Designing a nanobody against a Lokiarchaeota leucine-rich repeat protein

An exposed phenylalanine on a beta strand is the landmark of this site, on a leucine-rich repeat domain-containing protein from Candidatus Lokiarchaeota archaeon Loki_b31. Other aromatic rings lie nearby, with polar and charged residues around them. All structures and binding effects here are model predictions, and experiments might show something different.

Target sequence, possibly a single domain: MQFITYQGQKFEVSDNTLILGNHGIEKISKIIGLKGLLNLEALYLFNNKISEIRDLNNLINLEKLNLYGNKIKKIKNLYPLTKVDTLFLSENKFEEIKGLSELKNLQNLSLEDNQISEIKGLAAN

Starting nanobody (VHH): EVQLVESGGGVVQPGGSLRLSCVASRILSRFGFEAWYRQTPGNQRDWLATIVEGDKTSYADSVKGRFTVSRDNAKNTVYLQMNSLRPEDTALYYCRDFWNKYWGQGTLVTVSS

Numbering runs sequentially along each chain and follows no antibody scheme. Substitutions are always in the binder. Each trial is compared with the template, meaning the best design so far.

Trial 1. S58V+F98P changes CDR2 Ser58, which rests on target Ile19, and CDR3 Phe98, which lies against target Phe46 and Tyr68. The pair is computed to be favorable and enters the template. Val58 touches target Ile19 and Phe46, while Pro98 meets target Tyr68 and Phe88 and makes a backbone hydrogen bond to Ser90. Valine suits that nonpolar patch and proline may steady the loop, but their contributions cannot be separated.

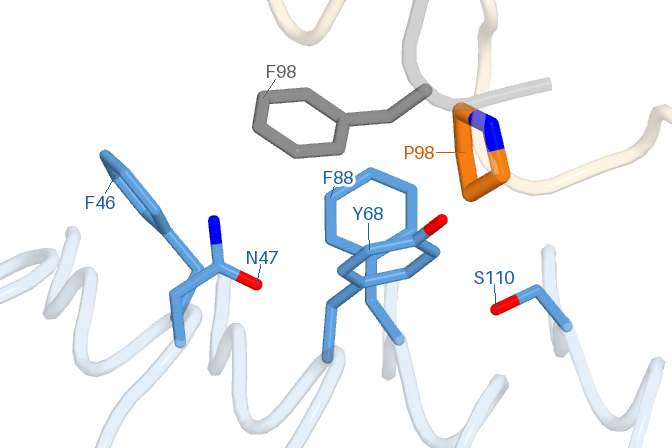
F98P near Phe46, Tyr68 and Phe88, with the old side chain gray, the new one orange and target residues blue. Dashes in these pictures mark polar contacts in a single prediction; the discussion ignores those that don't recur across predictions.

Trial 2. K56N+W99K replaces CDR2 Lys56, which touches target Ser14, Thr17 and Ile19 and forms a salt bridge with Asp15, and CDR3 Trp99, which sits on target Phe88 and Ser110. The result is computed to be strongly unfavorable. No reliable binding arrangement emerges, perhaps because a charge pair and a broad aromatic surface disappear together.

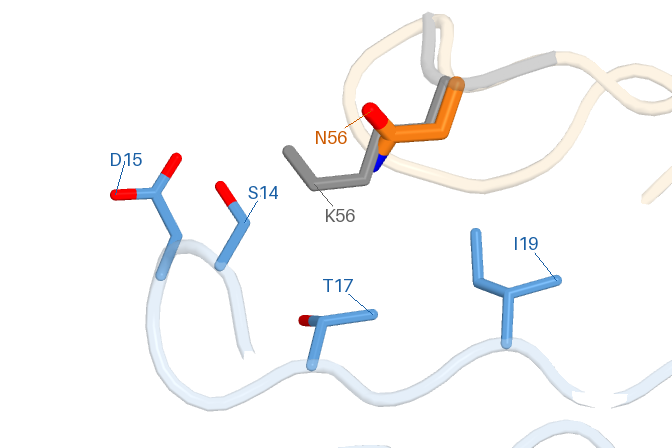
K56N beside target Ser14, Asp15, Thr17 and Ile19.

Trial 3. W99L alone changes the tryptophan lying on target Phe88 and Ser110. This is computed to be unfavorable. Leu99 only grazes target Glu112, and binder Lys56 loses target Ser14. Hydrophobicity alone seems insufficient without the reach and flat face of the indole ring.

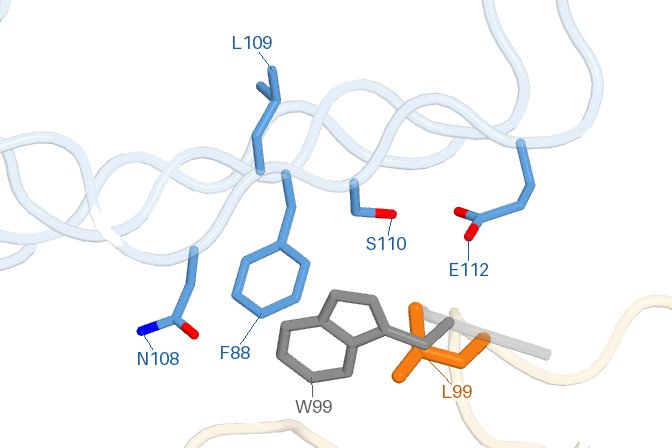
W99L with target Phe88, Ser110 and Glu112.

Trial 4. V52I+V58W enlarges two CDR2 valines, Val52 against target Tyr44 and Val58 against target Ile19 and Phe46. Together they are computed to be highly unfavorable. The model cannot place the binder with confidence. Crowding is plausible, though either substitution could be responsible.

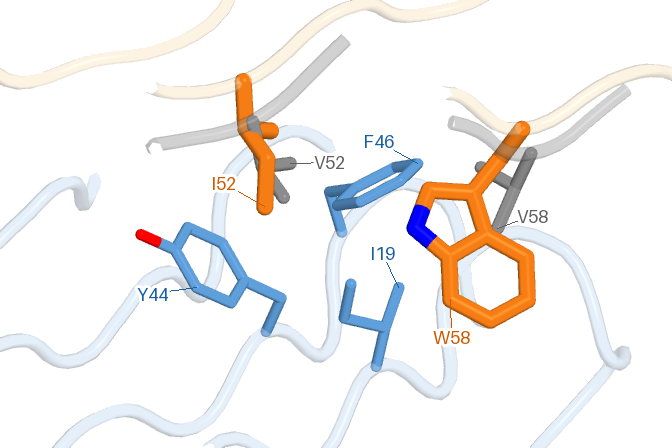
V52I+V58W near target Ile19, Tyr44 and Phe46.

Trial 5. W99N puts a small amide in place of the indole that covers target Phe88 and Ser110. The substitution is computed to be unfavorable. Asn99 just brushes target Ser110 and Glu112. Like leucine, it leaves Phe88, which suggests that the lost ring contact matters more than the replacement's polarity.

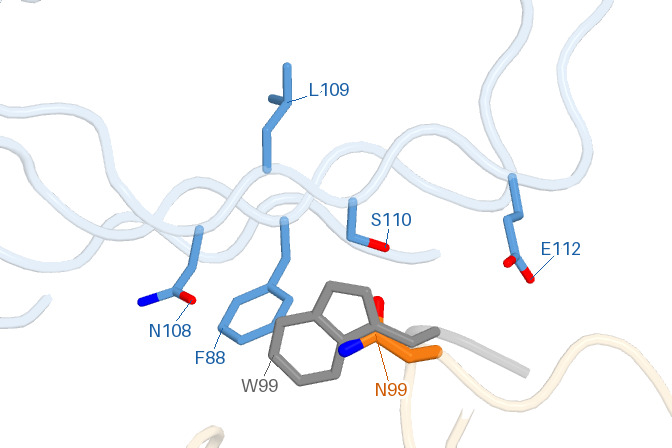
W99N with target Phe88, Ser110 and Glu112.

Trial 6. G32A adds a methyl group to CDR1 Gly32, which lightly touches target Tyr44. The effect is computed to be about neutral, and the template keeps glycine. Ala32 finds no lasting partner on the target, probably because it is too short.

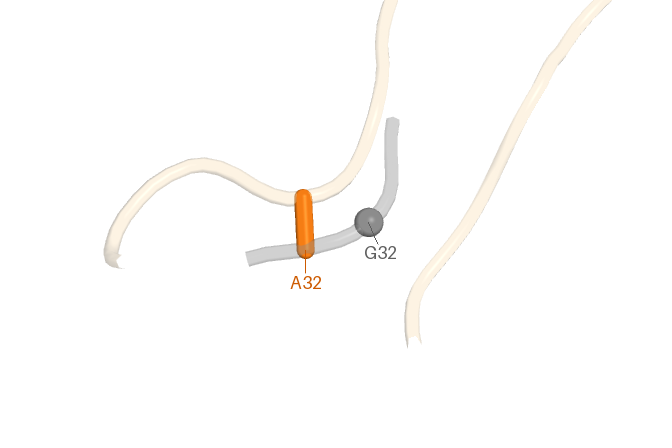
G32A, with no target residue close enough to be drawn.

Trial 7. V58S+P98M changes the valine on target Ile19 and Phe46 and the proline that meets target Tyr68, Phe88 and Ser90. This combination is computed to be unfavorable. Ser58 keeps only Ile19. Met98 contacts both rings, but its backbone bonds to Tyr68 instead of Ser90. The binder also shifts, gaining some contacts while its Phe33 leaves target Asn66 and Phe88 and its Trp47 leaves target Phe46. Poorer seating on the aromatic patch may be the cost.

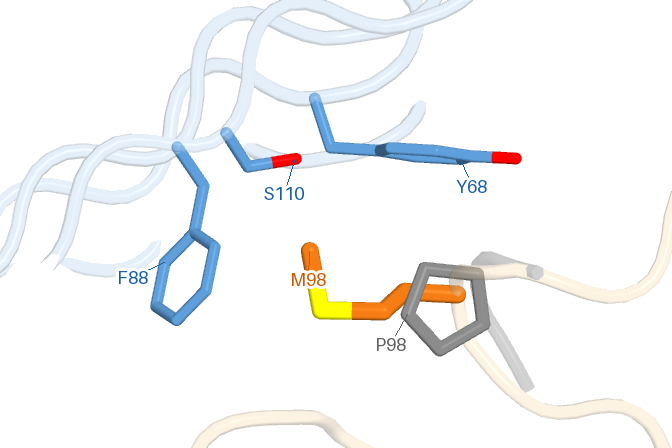
P98M near target Tyr68, Phe88 and Ser110, with the old binder laid onto the new pose.

Trial 8. F33W+Y102G changes CDR1 Phe33, which contacts target Phe46, Asn66, Tyr68 and Phe88, and CDR3 Tyr102, which has no consistent target contact. Both join the template, as the pair is computed to be favorable. Trp33 spans target Tyr44, Phe46, Tyr68 and Phe88, Gly102 grazes target Asp113, and binder Arg96 gains a hydrogen bond to Tyr68. Wider aromatic coverage and a more adaptable CDR3 backbone could each help.

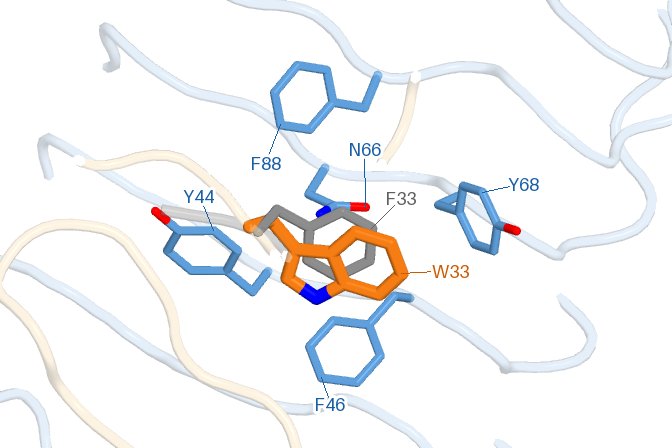
F33W among target Tyr44, Phe46, Asn66, Tyr68 and Phe88.

Trial 9. V52D+E53K alters Val52, which leans on target Tyr44, and its CDR2 neighbor Glu53, which forms a salt bridge with target Lys64. The change is computed to be very unfavorable. The binder's placement becomes uncertain. A carboxylate against a ring and a lysine facing another lysine are both plausible causes.

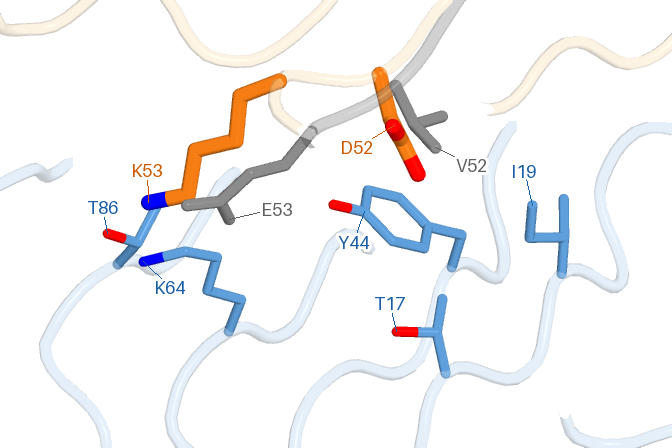
V52D+E53K near target Tyr44 and Lys64.

Trial 10. P98M+W99F replaces Pro98, which touches target Phe88 and bonds through its backbone to Ser90, and Trp99, on target Phe88 and Ser110. The outcome is computed to be unfavorable. Met98 spreads over target Thr86, Phe88, Asn108, Leu109 and Ser110, with a backbone bond to Ser110, while Phe99 touches only Asn108. The methionine's wider contact apparently cannot make up for the lost proline and tryptophan interactions.

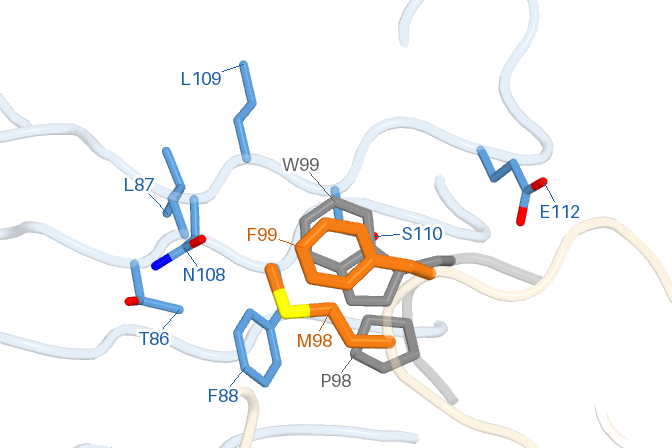
P98M+W99F with target Thr86, Phe88, Asn108, Leu109 and Ser110.

Trial 11. N100L+K101S changes CDR3 Asn100, which skims target Glu112 and Asp113, and Lys101, which rests on Glu112. This pair is computed to be favorable and is carried forward. Leu100 stays just as peripheral, while Ser101 keeps Glu112 and adds a hydrogen bond to target Asp113. A short hydroxyl may fit this acidic edge better than a long cation, although a role for leucine cannot be excluded.

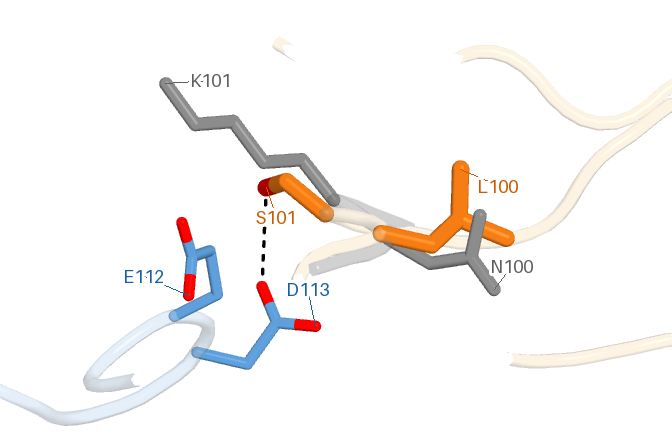
N100L+K101S beside target Glu112 and Asp113.

Trial 12. G32M places a long, flexible side chain at Gly32, which now makes no regular contact with the target. Methionine is computed to be favorable and becomes part of the template. It settles against target Phe88 and Asn108. Since alanine made little difference, the benefit probably comes from reaching that surface.

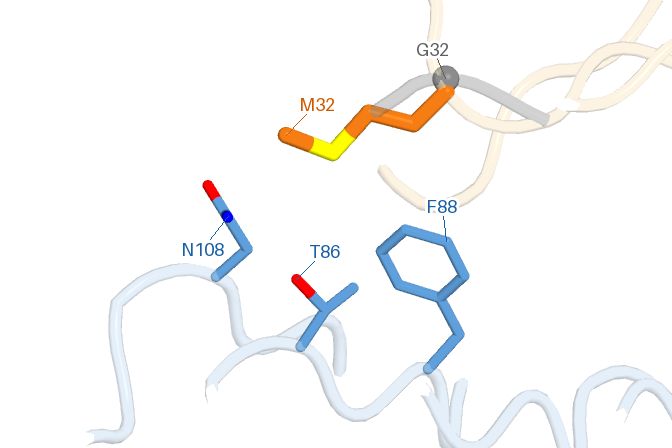
G32M near target Thr86, Phe88 and Asn108.

Trial 13. W33F+P98M changes Trp33, on target Tyr44, Phe46, Tyr68 and Phe88, and Pro98, which touches Phe88 and now has backbone bonds to target Ser90 and Ser110. The effect is computed to be strongly unfavorable. Phe33 trades Tyr44 for target Asn66, and Met98 gains Tyr68 but loses the Ser90 bond. Binder Met32 leaves target Asn108, and binder Trp99 picks it up while losing a hydrogen bond to the target Leu109 backbone. The disturbance seems to spread through both loops.

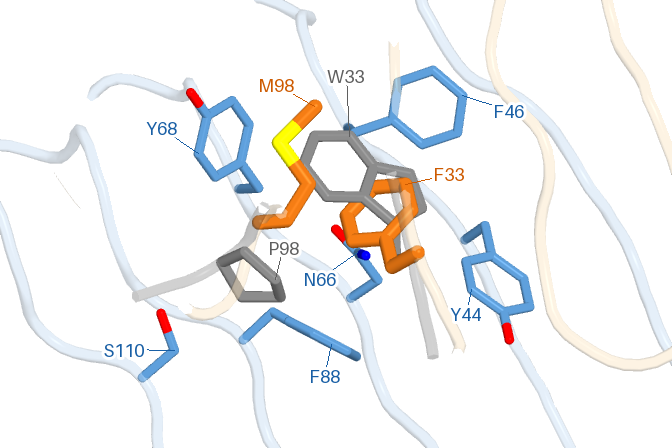
W33F+P98M with target Tyr44, Phe46, Asn66, Tyr68, Phe88 and Ser110.

Trial 14. M32F+W99K replaces Met32, on target Phe88 and Asn108, and Trp99, which contacts target Phe88, Ser110 and Glu112 and bonds to the Leu109 backbone. These are computed to be unfavorable by a wide margin. Phe32 keeps methionine's partners and adds target Lys64, whereas Lys99 makes only a hydrogen bond to Asn108. Earlier trials make the missing tryptophan the likelier cause, but phenylalanine is not tested alone.

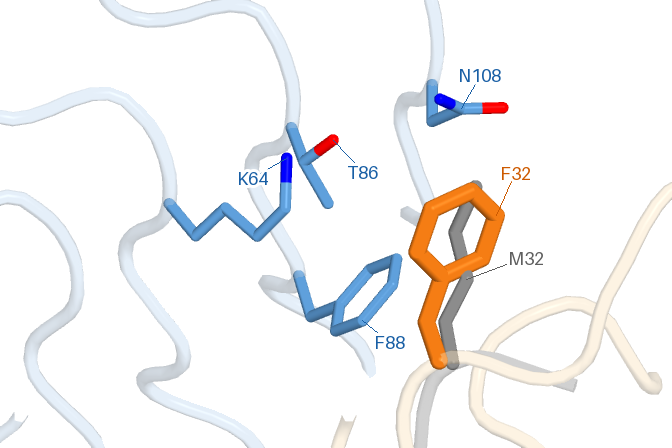
M32F near target Lys64, Phe88 and Asn108.

Trial 15. E53M+L100S changes the glutamate paired with target Lys64 and the leucine at the fringe of target Glu112 and Asp113. The variant is computed to be unfavorable. Met53 still touches Lys64 but cannot form a salt bridge. Ser100 remains marginal, and binder Trp99 loses Glu112. The missing charge pair is the simplest explanation, though position 100 may also shape the loop.

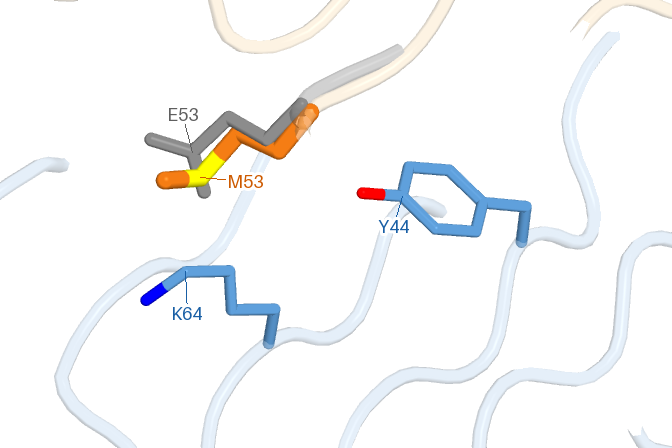
E53M beside target Tyr44 and Lys64.

Trial 16. V58W+S101K replaces Val58, on target Ile19, and Ser101, which touches target Glu112 and hydrogen bonds to Asp113. The combination is computed to be highly unfavorable. Trp58 keeps Ile19 and Lys101 keeps Glu112, but the Asp113 bond goes. Despite new contacts from binder Tyr37 and Trp103, binder Lys56 loses target Ser14 and Thr17. The bulky indole may push that part of CDR2 away, compounding the lost bond.

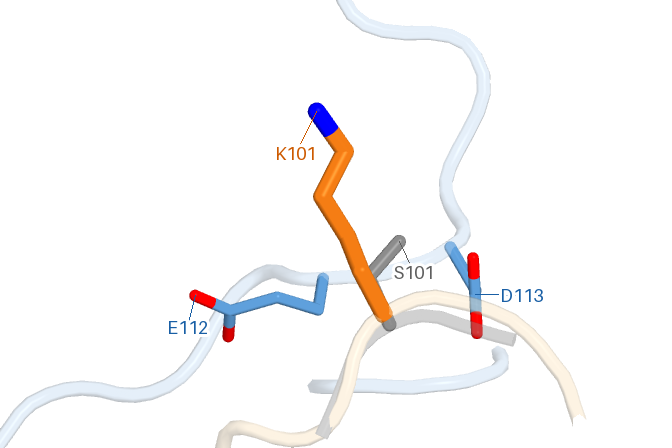
S101K beside target Glu112 and Asp113.

Trial 17. G102Y restores the starting tyrosine at Gly102, whose backbone now hydrogen bonds to target Asp113. On its own, this reversal is computed to be unfavorable. Tyr102 hardly touches Asp113, and binder Ser101 loses its bond to that residue too. Glycine probably permits a backbone shape that lets both positions engage the carboxylate.

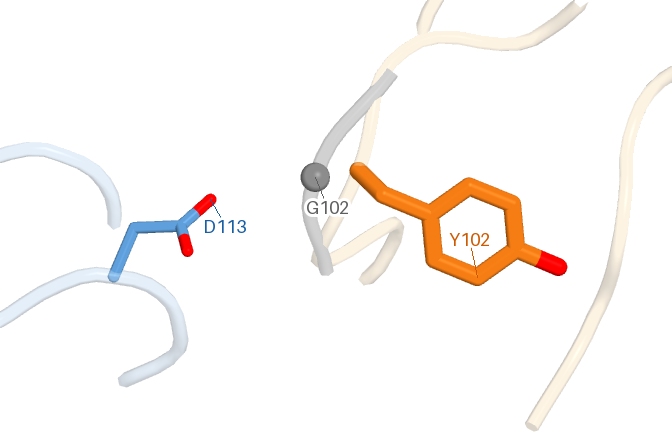
G102Y next to target Asp113.

Trial 18. S101R+G102K puts positive charges at Ser101, which rests on target Glu112, and Gly102, both of them bonded to target Asp113. The pair is computed to be unfavorable. Arg101 contacts Glu112 without a salt bridge, Lys102 finds no stable partner, and both bonds to Asp113 vanish. Geometry appears to outweigh opposite charge here.

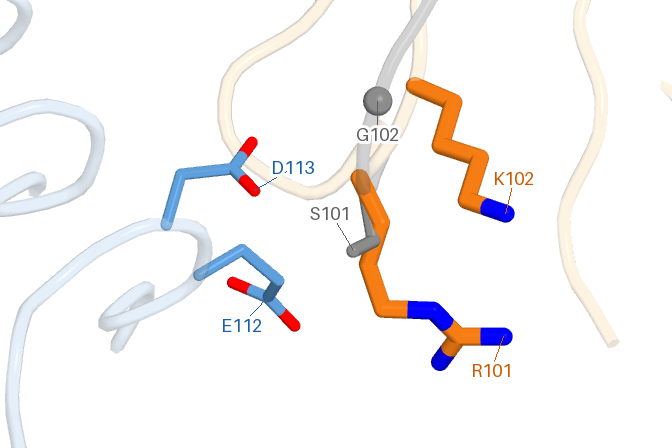
S101R+G102K with target Glu112 and Asp113.

Trial 19. T50I swaps CDR2 Thr50, which lies against target Phe46, for a larger, nonpolar residue. This is computed to be strongly unfavorable. Ile50 still touches Phe46, and binder Lys56 loses target Ser14. Those contacts do not explain so large an effect, though tight space or a need for the hydroxyl might.

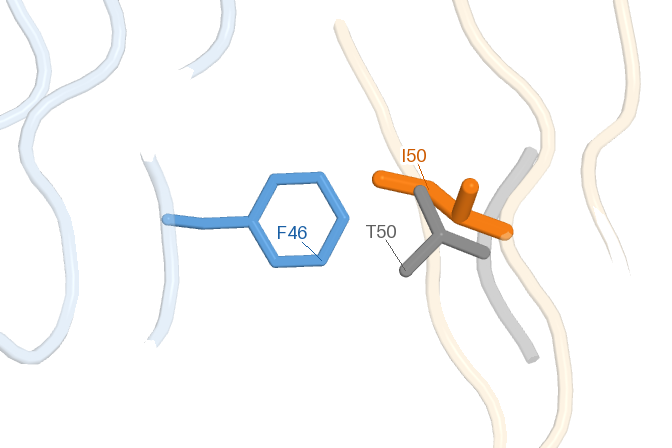
T50I against target Phe46.

The best design overall comes from trial 12 and carries G32M+F33W+S58V+F98P+N100L+K101S+Y102G. It is computed to be far more favorable than the start, with a confidently predicted interface.

Final sequence: EVQLVESGGGVVQPGGSLRLSCVASRILSRFMWEAWYRQTPGNQRDWLATIVEGDKTVYADSVKGRFTVSRDNAKNTVYLQMNSLRPEDTALYYCRDPWLSGWGQGTLVTVSS

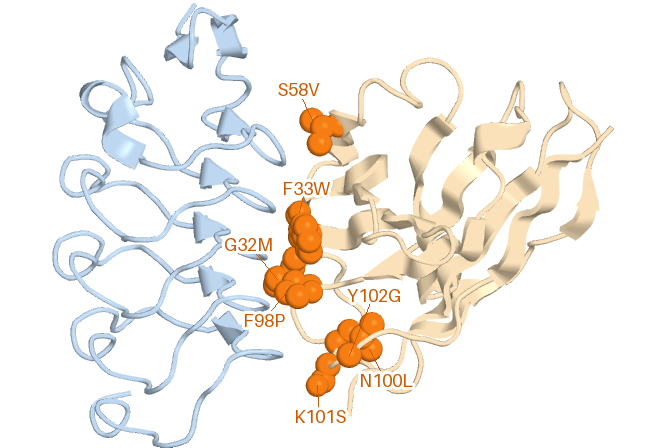
The whole final complex, with the target pale blue, the binder pale orange and side chains that differ from the start as orange spheres.

The predictions favor a binder that covers the target's aromatic patch of Tyr44, Phe46, Tyr68 and Phe88. Binder Trp33 spans it, while Met32, Pro98 and Trp99 gather around Phe88. Single substitutions support tryptophan at 99 and a side chain with methionine's reach at 32. The evidence for Trp33 and Pro98 comes only from pairs.

In CDR2, the predictions favor compact residues (Thr50, Val52 and Val58), with binder Glu53 facing target Lys64 and binder Lys56 facing target Asp15. Of these, only Thr50 is tested alone. At the acidic edge, they favor small residues, Ser101 and Gly102, that hydrogen bond to target Asp113. Binder Arg96, never varied, supplies salt bridges there to target Glu91 and Asp113.

The changes to avoid, on these predictions, are shrinking Trp99, exchanging Pro98 for methionine, adding bulk at 50, 52 or 58, breaking the CDR2 charge pairs, and placing large side chains at 101 or 102, even positively charged ones.